Target, major tail protein: MAQLSWGKPTIEFGKCVNGATPSEWTKLGCDPVESSTKLTPTKGEKKEAKVEGGENEAVKYARNTYAFEFEIRAAKGREKPIKDSDGVVEGEYAFRLTPEDETCEGILIERSVVSVEESYDTAEGKKWKYTVDVLKPATGDQVKPYTPATPAE

Starting binder: MAPEESSEDRFLRFLIRFLQQLLAAGGPDPEEYQQLLEVLREMLEDNEENDRAEEEAARRAAAR

Here is the predicted structure of the unmutated complex.
């Protein structure tokens, strides 16, 4: 499965309010592990409606799905940016991602379900991997382009 | 007839343009980006097929 990686983007999040994006956004507070920030678009499966005799009456594709993920190195004194209970995050979250390359647009995810898992690497130590399963918001689509306001110099 | 491109399709076209720019600049993972480009193009084609199917269904319903 092909993935898009954003190097070291700025990641902001907030808990959804009534199926909408939050009024206040929280920065991740640390850089994600380099090249760990990935978007995985997945094609919807083909659906066929058949008539007697096995011929297709209609062909349609299921909704595309999107997953977003990133990793954070666990360090002494660092808390998880989003609290979980055994890897399960309660509630729904919105995310917006600003790429390091200021010439490209970022991503707005208005509604998602988050999970987190720990991993250990002898060379790199302990990490937290956040998986963001994108949901369709009440209005609009699962993903949107995001252009942050032009920063002051 | 008003253009009614979904925000998903606009986002997919943006990603395609973005990846093409990354490939032209000689990014570090050209094979992975090329694979993703193919997936994104297929997703747009599938969305168009769904739109056509919905238009046909609407015409049949209107003819009743």
């Amino acid at each position: 499965m092909a993935q898009l990686s954003w190097g070291k983007p700025t990641i902001e999040f907030g808990k959804c309010v009534n199926g909408a994006t939050p009024s206040e956004w929280t920065k991740l507070g640390c850089d994600p592990v380099e090249s760990s920030t990935k978007l995985t678009p997945t094609k919807g499966e083909k659906k066929e409606a058949k008539v007697e005799g096995g011929e297709n009456e209609a062909v349609k594709y299921a909704r595309n799905t999107y997953a977003f993920e990133f990793e954070i190195r666990a360090a002494k004194g660092r808390e998880k940016p989003i609290k979980d209970s055994d890897g399960v995050v309660e509630g729904e979250y919105a995310f917006r991602l600003t790429p390091e390359d200021e010439t490209c647009e970022g991503i707005l995810i208005e509604r998602s379900v988050v999970s987190v898992e720990e991993s250990y690497d002898t060379a790199e130590g302990k990490k937290w991997k956040y998986t963001v399963d994108v949901l369709k918001p009440a209005t609009g689509d699962q993903v949107k382009p995001y252009t942050p306001a032009t920063p002051a110099e | 007839m008003a253009p009614e491109e979904s925000s998903e399709d606009r986002f997919l076209r943006f990603l395609i343009r973005f990846l093409q720019q990354l490939l032209a600049a000689g990014g570090p993972d050209p094979e992975e980006y090329q694979q993703l480009l193919e997936v994104l193009r297929e997703m747009l084609e599938d969305n168009e097929e769904n739109d056509r199917a919905e238009e046909e269904a609407a015409r049949r319903a209107a003819a009743r």

All structures and changes in binding described here are computed predictions, and none has been confirmed by measurement.

## Positions 14, 18 and 40

What does F14L+F18L+L40K do to the starting binder? The predicted effect is negative. Two aromatic rings in helix 1 become leucines, and a helix 2 leucine becomes a charged lysine. Neither design docks convincingly, so contacts cannot explain the difference. The starting sequence remains the working design.

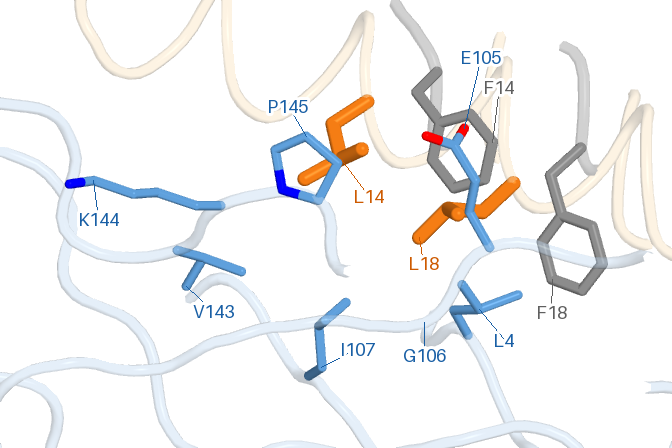
F14L+F18L near target Leu4, Ile107 and Val143, with old side chains gray, new ones orange and target residues blue. These views use one predicted model apiece and draw its polar contacts as dashes; a bond that most other predictions lack is treated as absent in the text.

## Neighbors in helix 2

How does V39R+L40Y fare? It is a poorer predicted binder. Larger, more polar side chains replace two aliphatic ones, but there is still no reliable placement from which to infer a cause.

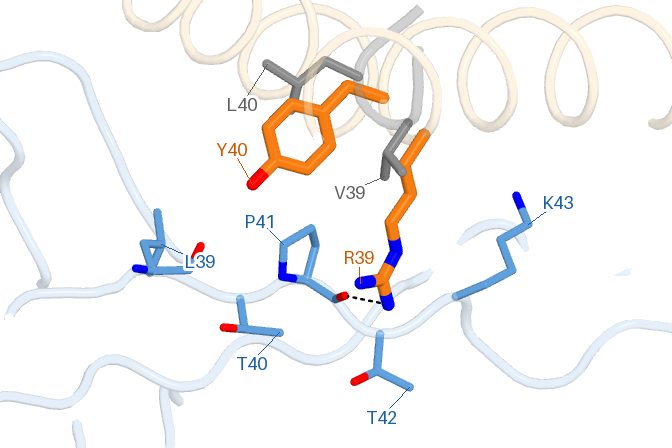
V39R+L40Y with target Leu39, Pro41 and Lys43.

## Threonine and histidine

What follows from F11T+E49H? The variant is predicted to bind more tightly and becomes the working design. The binder now docks in a defined way, with Thr11 of helix 1 against target Tyr66 and Val143, while His49 in helix 2 has no consistent partner. Threonine may fit where phenylalanine was too bulky, though neither change is tested alone.

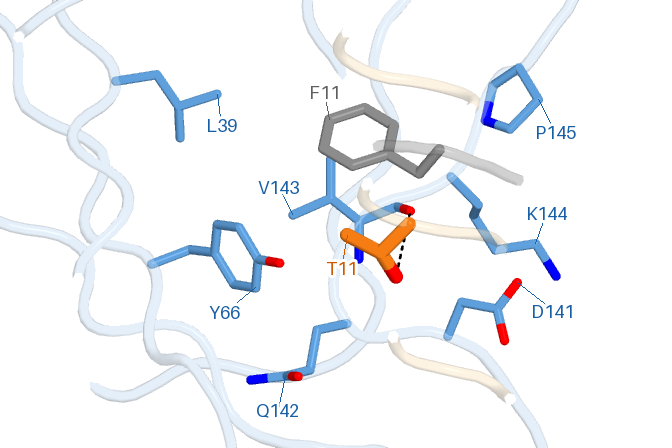
F11T with target Tyr66 and Val143.

## Positions 32 and 36

Does E32N+L36D make a difference? Predicted binding is about the same, and the changes are not kept. In helix 2, Asn32 gives up glutamate's contact with target Gln3. Asp36 still meets target Pro41 but loses leucine's packing on Ala2 and Leu4. New contacts, such as binder Leu15 with target Val143, may compensate.

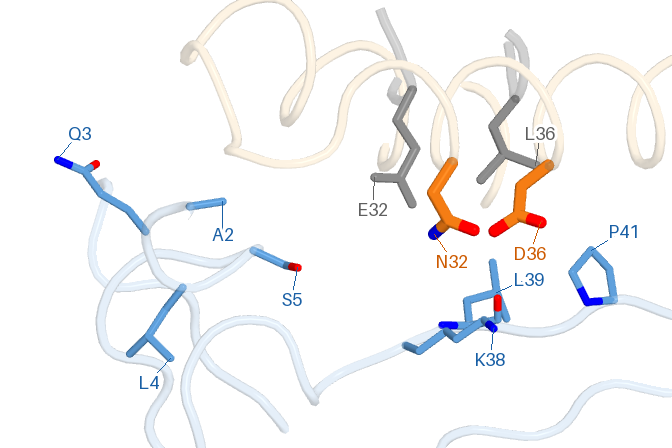
E32N+L36D with target Ala2, Gln3, Leu4 and Pro41.

## The loop and helix 2

What about G27S+V39L+D46N? This is a better predicted binder, and all three changes enter the working design. Binder Val39 only grazed target Ala2, whereas the longer leucine reaches Pro41 and Lys43. Asn46 trades aspartate's salt bridge to target Lys43 for packing on Tyr61, and binder Glu42 takes over the bridge. Ser27, in the loop, has no lasting contact. Better seating of helix 2 is a plausible reason for the combined gain.

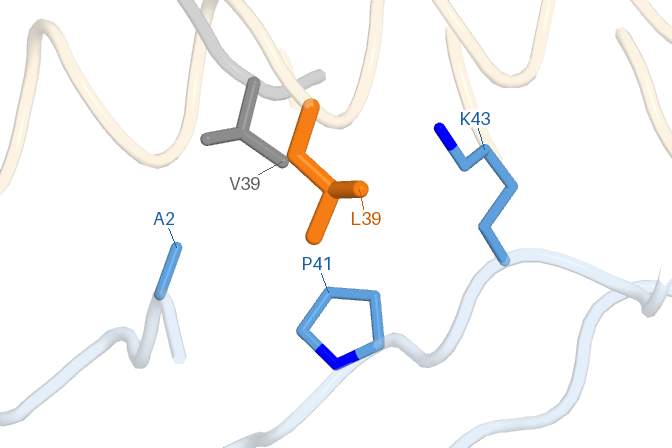
V39L with target Ala2, Pro41 and Lys43.

## Polar residues of helix 1

How does R10K+T11N+Q21D compare? It is predicted to bind more weakly. Lys10 keeps arginine's charge but not its salt bridge to target Asp141. Asn11 hydrogen-bonds to that aspartate and still to the Val143 backbone, but leaves target Tyr66. Asp21 loses glutamine's hydrogen bonds to target Glu105, perhaps because it is shorter and shares that residue's charge.

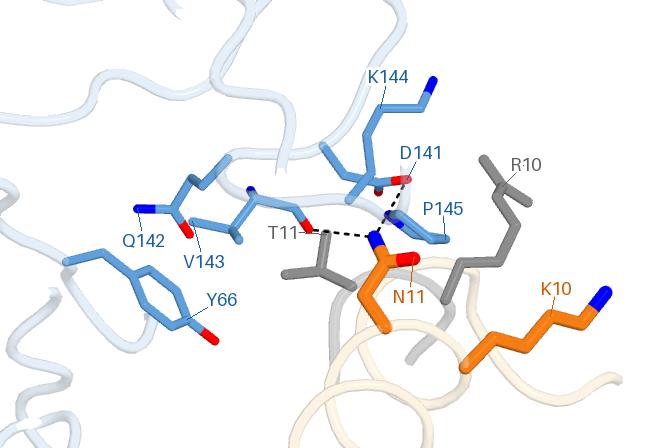
R10K+T11N with target Tyr66, Asp141 and Val143.

## Positions 8, 32, 36 and 39

What comes of E8A+E32R+L36F+L39S? The predicted effect is negative. Ala8 cannot form glutamate's salt bridge with target Arg63, and the small, polar Ser39 loses leucine's packing on target Pro41 and Lys43. Phe36 adds contact with target Gln3, which Arg32 only brushes, but this apparently cannot offset the losses.

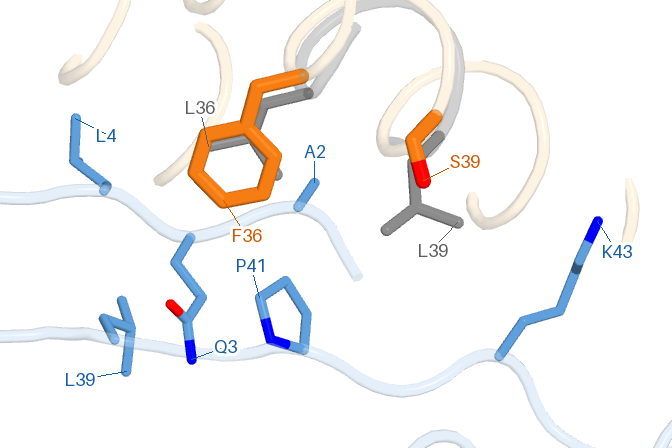
L36F+L39S with target Gln3, Leu4, Pro41 and Lys43.

## Methionine 43

What happens with M43T alone? The variant is a much poorer predicted binder. Methionine's long, flexible side chain extends from helix 2 across target Pro41, Lys43, Asn64 and Tyr66. Threonine offers a hydrogen bond to Asn64 instead, and binder Leu12 and Leu39 also lose packing. This site seems to need nonpolar reach more than a polar bond.

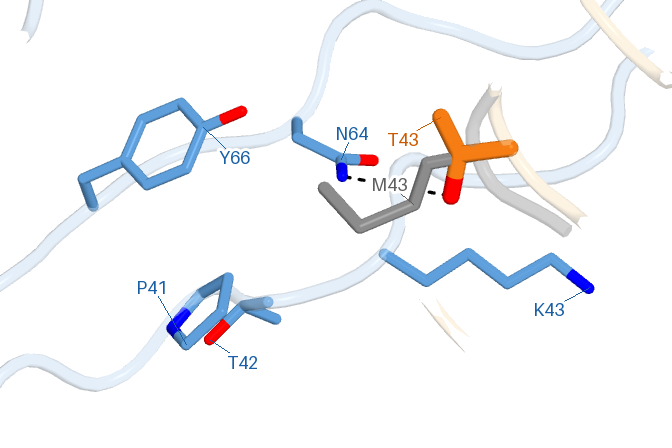
M43T with target Pro41, Lys43, Asn64 and Tyr66.

## Phenylalanine 18

And F18L by itself? It is predicted to bind far more tightly and joins the working design. Leucine keeps phenylalanine's contacts with target Leu4 and Glu105 but drops Pro99 and Ile107, while binder Leu22 gains target Cys104. The smaller side chain may let helix 1 settle better, though the contacts do not fully explain so large a gain. The same change appeared in the unfavorable first variant, so its context evidently matters.

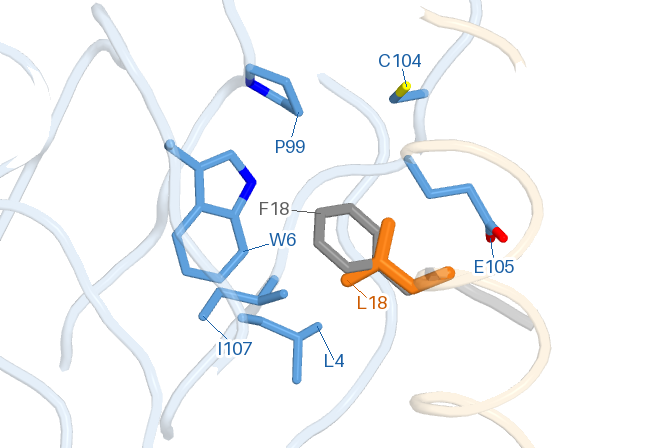
F18L with target Leu4, Pro99, Cys104, Glu105 and Ile107.

## The ends of the chain

Does P3V+A63G matter? Predicted binding is essentially unchanged, and the working design stands. Neither position holds a contact with the target before or after, which fits the result.

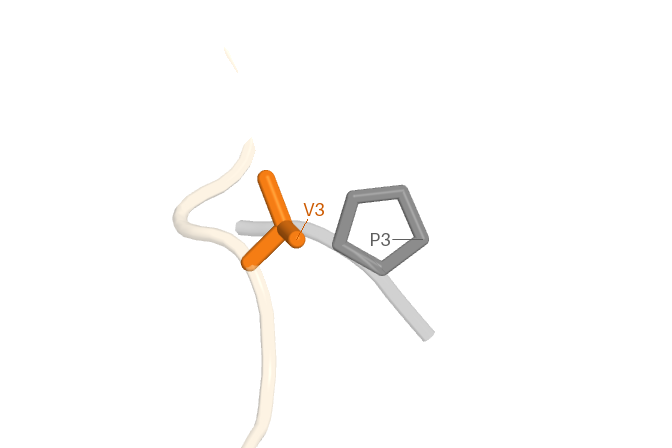
P3V, with no target residue close enough to draw.

## Positions 7, 11, 21 and 54

What is the effect of S7Y+T11M+Q21K+E54Q? Predicted binding is much weaker. The bulkier Tyr7 and Met11 pack around target Asp141, but the hydrogen bonds that serine and threonine made to that loop are gone. Lys21 loses glutamine's bonds to target Glu105 despite its complementary charge, and neutral Gln54 loses the salt bridge to target Lys60. Added packing appears a poor trade for these polar links.

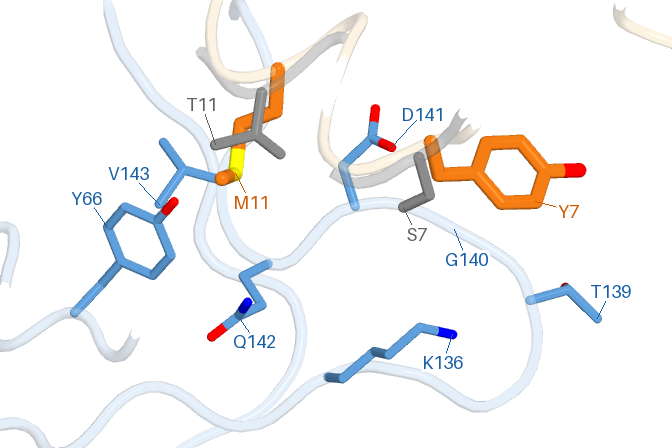
S7Y+T11M with target Gly140, Asp141, Gln142 and Val143.

## Leucine 15

How does the binder respond to L15A? It is predicted to bind far more weakly. Leucine, midway along helix 1, lay against target Leu39 and Tyr66, whereas alanine just skims target Leu4. The binder shifts, and its Glu8 parts from target Arg63. Leucine's hydrophobic bulk probably anchors the helix.

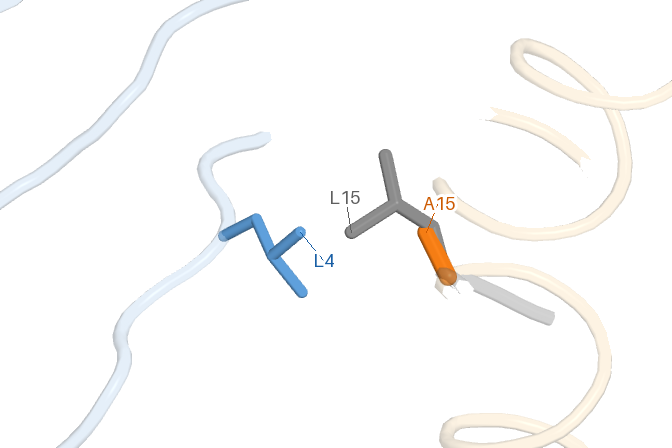
L15A near target Leu4, with the old binder laid onto the new pose.

## Positions 7, 22, 36 and 54

Where does S7D+L22M+L36A+E54D land? It is about level in predicted binding and is not adopted. Asp7 exchanges serine's hydrogen bonds for a salt bridge to target Lys136, but sits near the like-charged Asp141. Met22 swaps target Leu4 for Trp6, Ala36 loses target Leu4 and Pro41, and Asp54 preserves the bridge to target Lys60. Gains and losses may cancel.

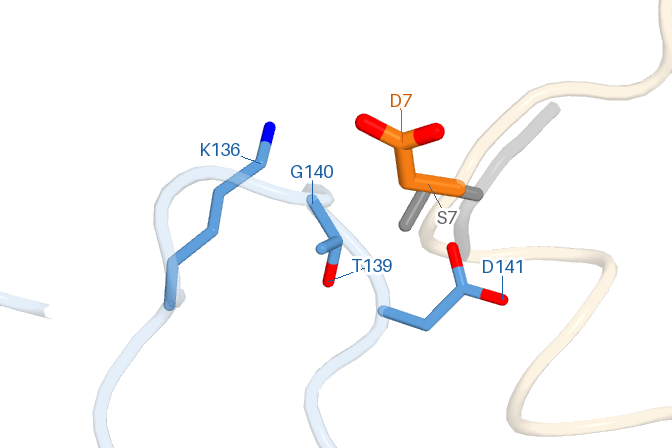
S7D with target Lys136, Gly140 and Asp141.

## Positions 10, 14, 17 and 40

What does R10G+F14K+R17E+L40A do? The predicted effect is strongly negative. Binder Phe14 covered target Glu105, Ile107 and Val143 through Pro145, and lysine retains just Glu105. Gly10 and Glu17 abolish the arginine salt bridges to target Asp141 and Glu105, and Ala40 no longer reaches target Pro41. The binder shifts position, and the cost cannot be divided among the changes.

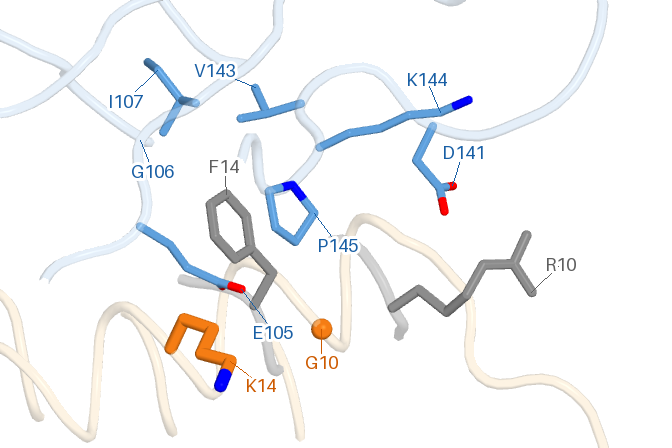
R10G+F14K with target Glu105, Ile107, Asp141, Val143 and Pro145.

## Similar side chains

How do the conservative changes R10K+Q21N+L22M fare? They give a poorer predicted binder. Lys10 rests on target Pro145 instead of pairing with Asp141. Asn21, one carbon shorter than glutamine, loses the hydrogen bonds to target Glu105, and Met22 keeps target Leu4 but leaves Cys104. Reach and shape seem to matter even when the chemistry is similar.

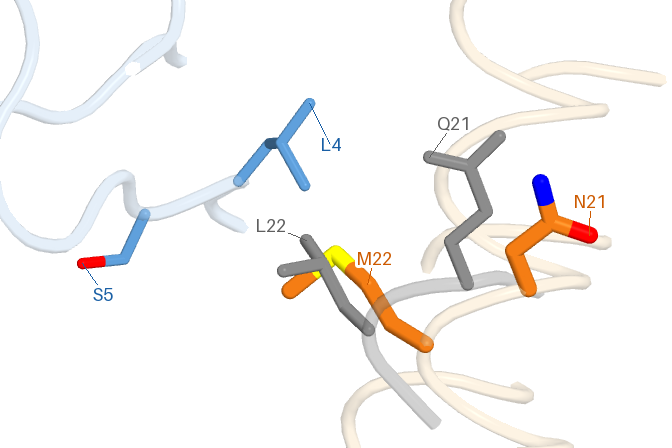
Q21N+L22M with target Leu4 and Ser5, the old binder laid onto the new pose.

## Positions 8, 42 and 43

What results from E8D+E42Y+M43T? The variant is predicted to bind much more weakly. Asp8 touches target Arg63 without glutamate's salt bridge, Tyr42 loses the bridge to target Lys43, and Thr43 again forfeits methionine's packing. M43T was very costly alone, so it could account for much of this.

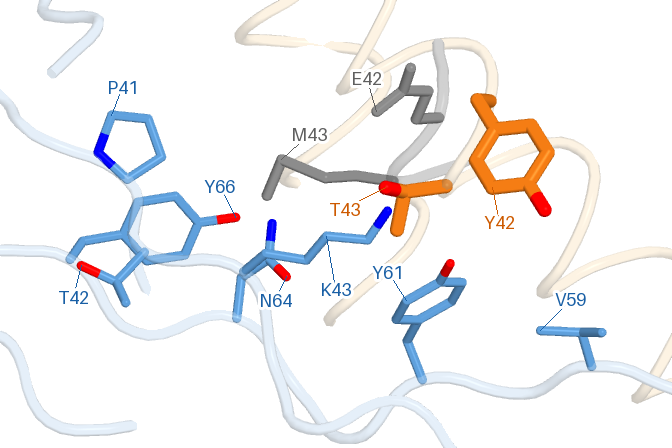
E42Y+M43T with target Pro41, Lys43, Asn64 and Tyr66.

## Asparagine 50

What does N50F bring? The predicted effect is large and negative. Asparagine in helix 2 packed on target Tyr61 and hydrogen-bonded to its backbone. Phenylalanine cannot make that bond and instead spreads over target Lys47 to Ala49, Val59 and Lys60. Binder Thr11 also loses its hydrogen bonds to the target backbone, suggesting that the ring disturbs the wider fit.

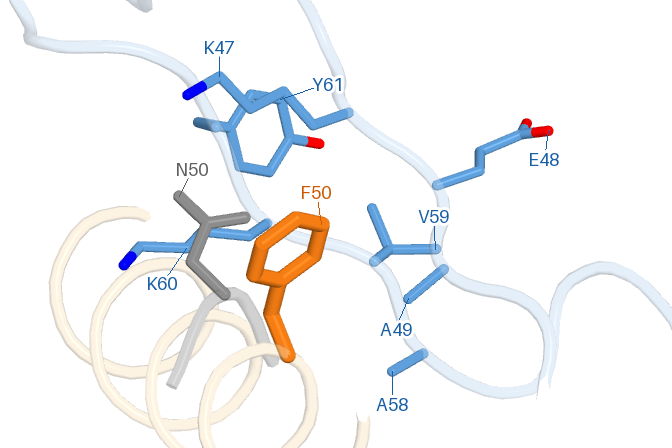
N50F with target Lys47, Glu48, Val59, Lys60 and Tyr61.

## Positions 29, 36, 53 and 64

How does D29G+L36A+A53V+R64Q turn out? The predicted effect is positive, and it becomes the working design. Val53 packs on target Lys60, where alanine merely grazed Val59. Ala36 sheds most of leucine's contacts, while binder Leu19 and Leu39 pick up target Leu4 and Ala2. Gly29 and Gln64 remain out of steady contact. Valine's extra reach may help, but no variant isolates it.

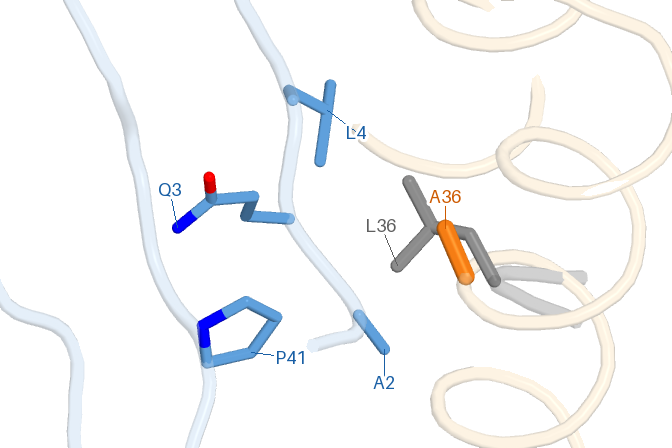
L36A with target Ala2, Gln3, Leu4 and Pro41.

## Positions 21, 25 and 33

What happens with Q21N+A25H+Y33A? Predicted binding weakens, so the changes are not kept. His25 keeps alanine's contact with target Asp101, adds Cys104 and hydrogen-bonds to Thr103. Asn21 again loses the bonds to target Glu105, the likeliest cost, since position 33 has no steady contact before or after.

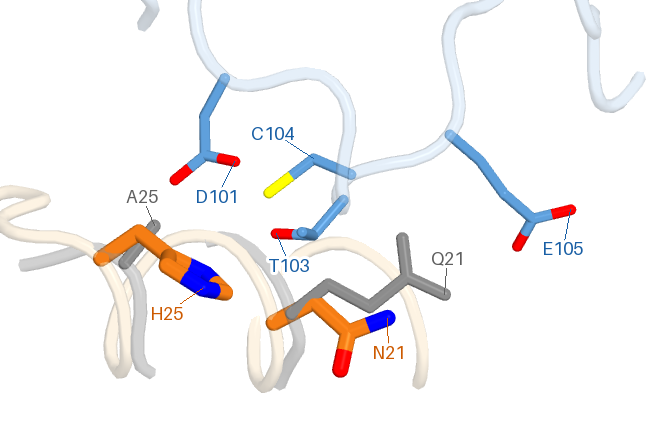
Q21N+A25H with target Asp101, Thr103, Cys104 and Glu105.

## What this target wants

The best design carries F11T+E49H, G27S+V39L+D46N, F18L and D29G+L36A+A53V+R64Q. It is a far better predicted binder than the start, with a confidently modelled interface.

Final binder: MAPEESSEDRTLRFLIRLLQQLLAAGSPGPEEYQQALELLREMLENNEHNDRVEEEAARRAAAQ

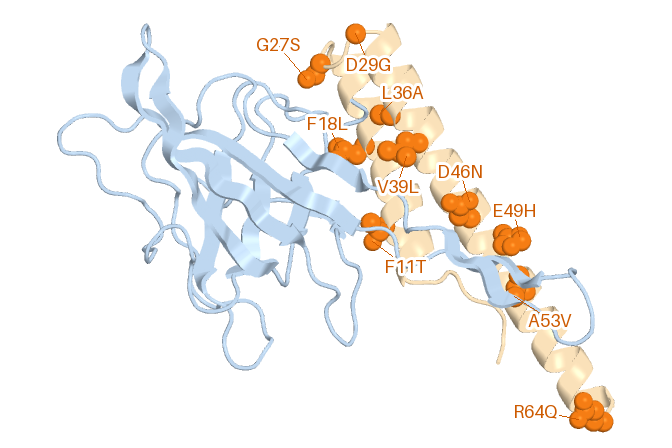
The final complex, with the target pale blue, the binder pale orange and side chains that differ from the start as orange spheres.

The predictions favor a hydrophobic face on binder helix 1, with Phe14 over target Ile107 and Val143, Leu15 against target Leu39 and Tyr66, and leucine rather than phenylalanine at 18, beside target Leu4. On helix 2 they favor the long Met43 and Leu39 over target Pro41 and Lys43, and the small, polar Asn50 at the backbone of target Tyr61. The evidence is clearest for binder positions 15, 18, 43 and 50, each changed alone.

Combined changes suggest keeping binder Thr11 for the backbone of target Gln142 and Val143, and a full-length Gln21 for target Glu105. They also favor salt bridges from binder Glu8, Arg10, Arg17, Glu42 and Glu54 to target Arg63, Asp141, Glu105, Lys43 and Lys60, respectively. Binder position 36 and the chain ends appear tolerant.

The changes to avoid, by these predictions, are shrinking binder Leu15 or Met43, putting an aromatic ring at 50, and trading well-placed hydrogen bonds or salt bridges for bulk or for similar side chains that no longer reach their partners.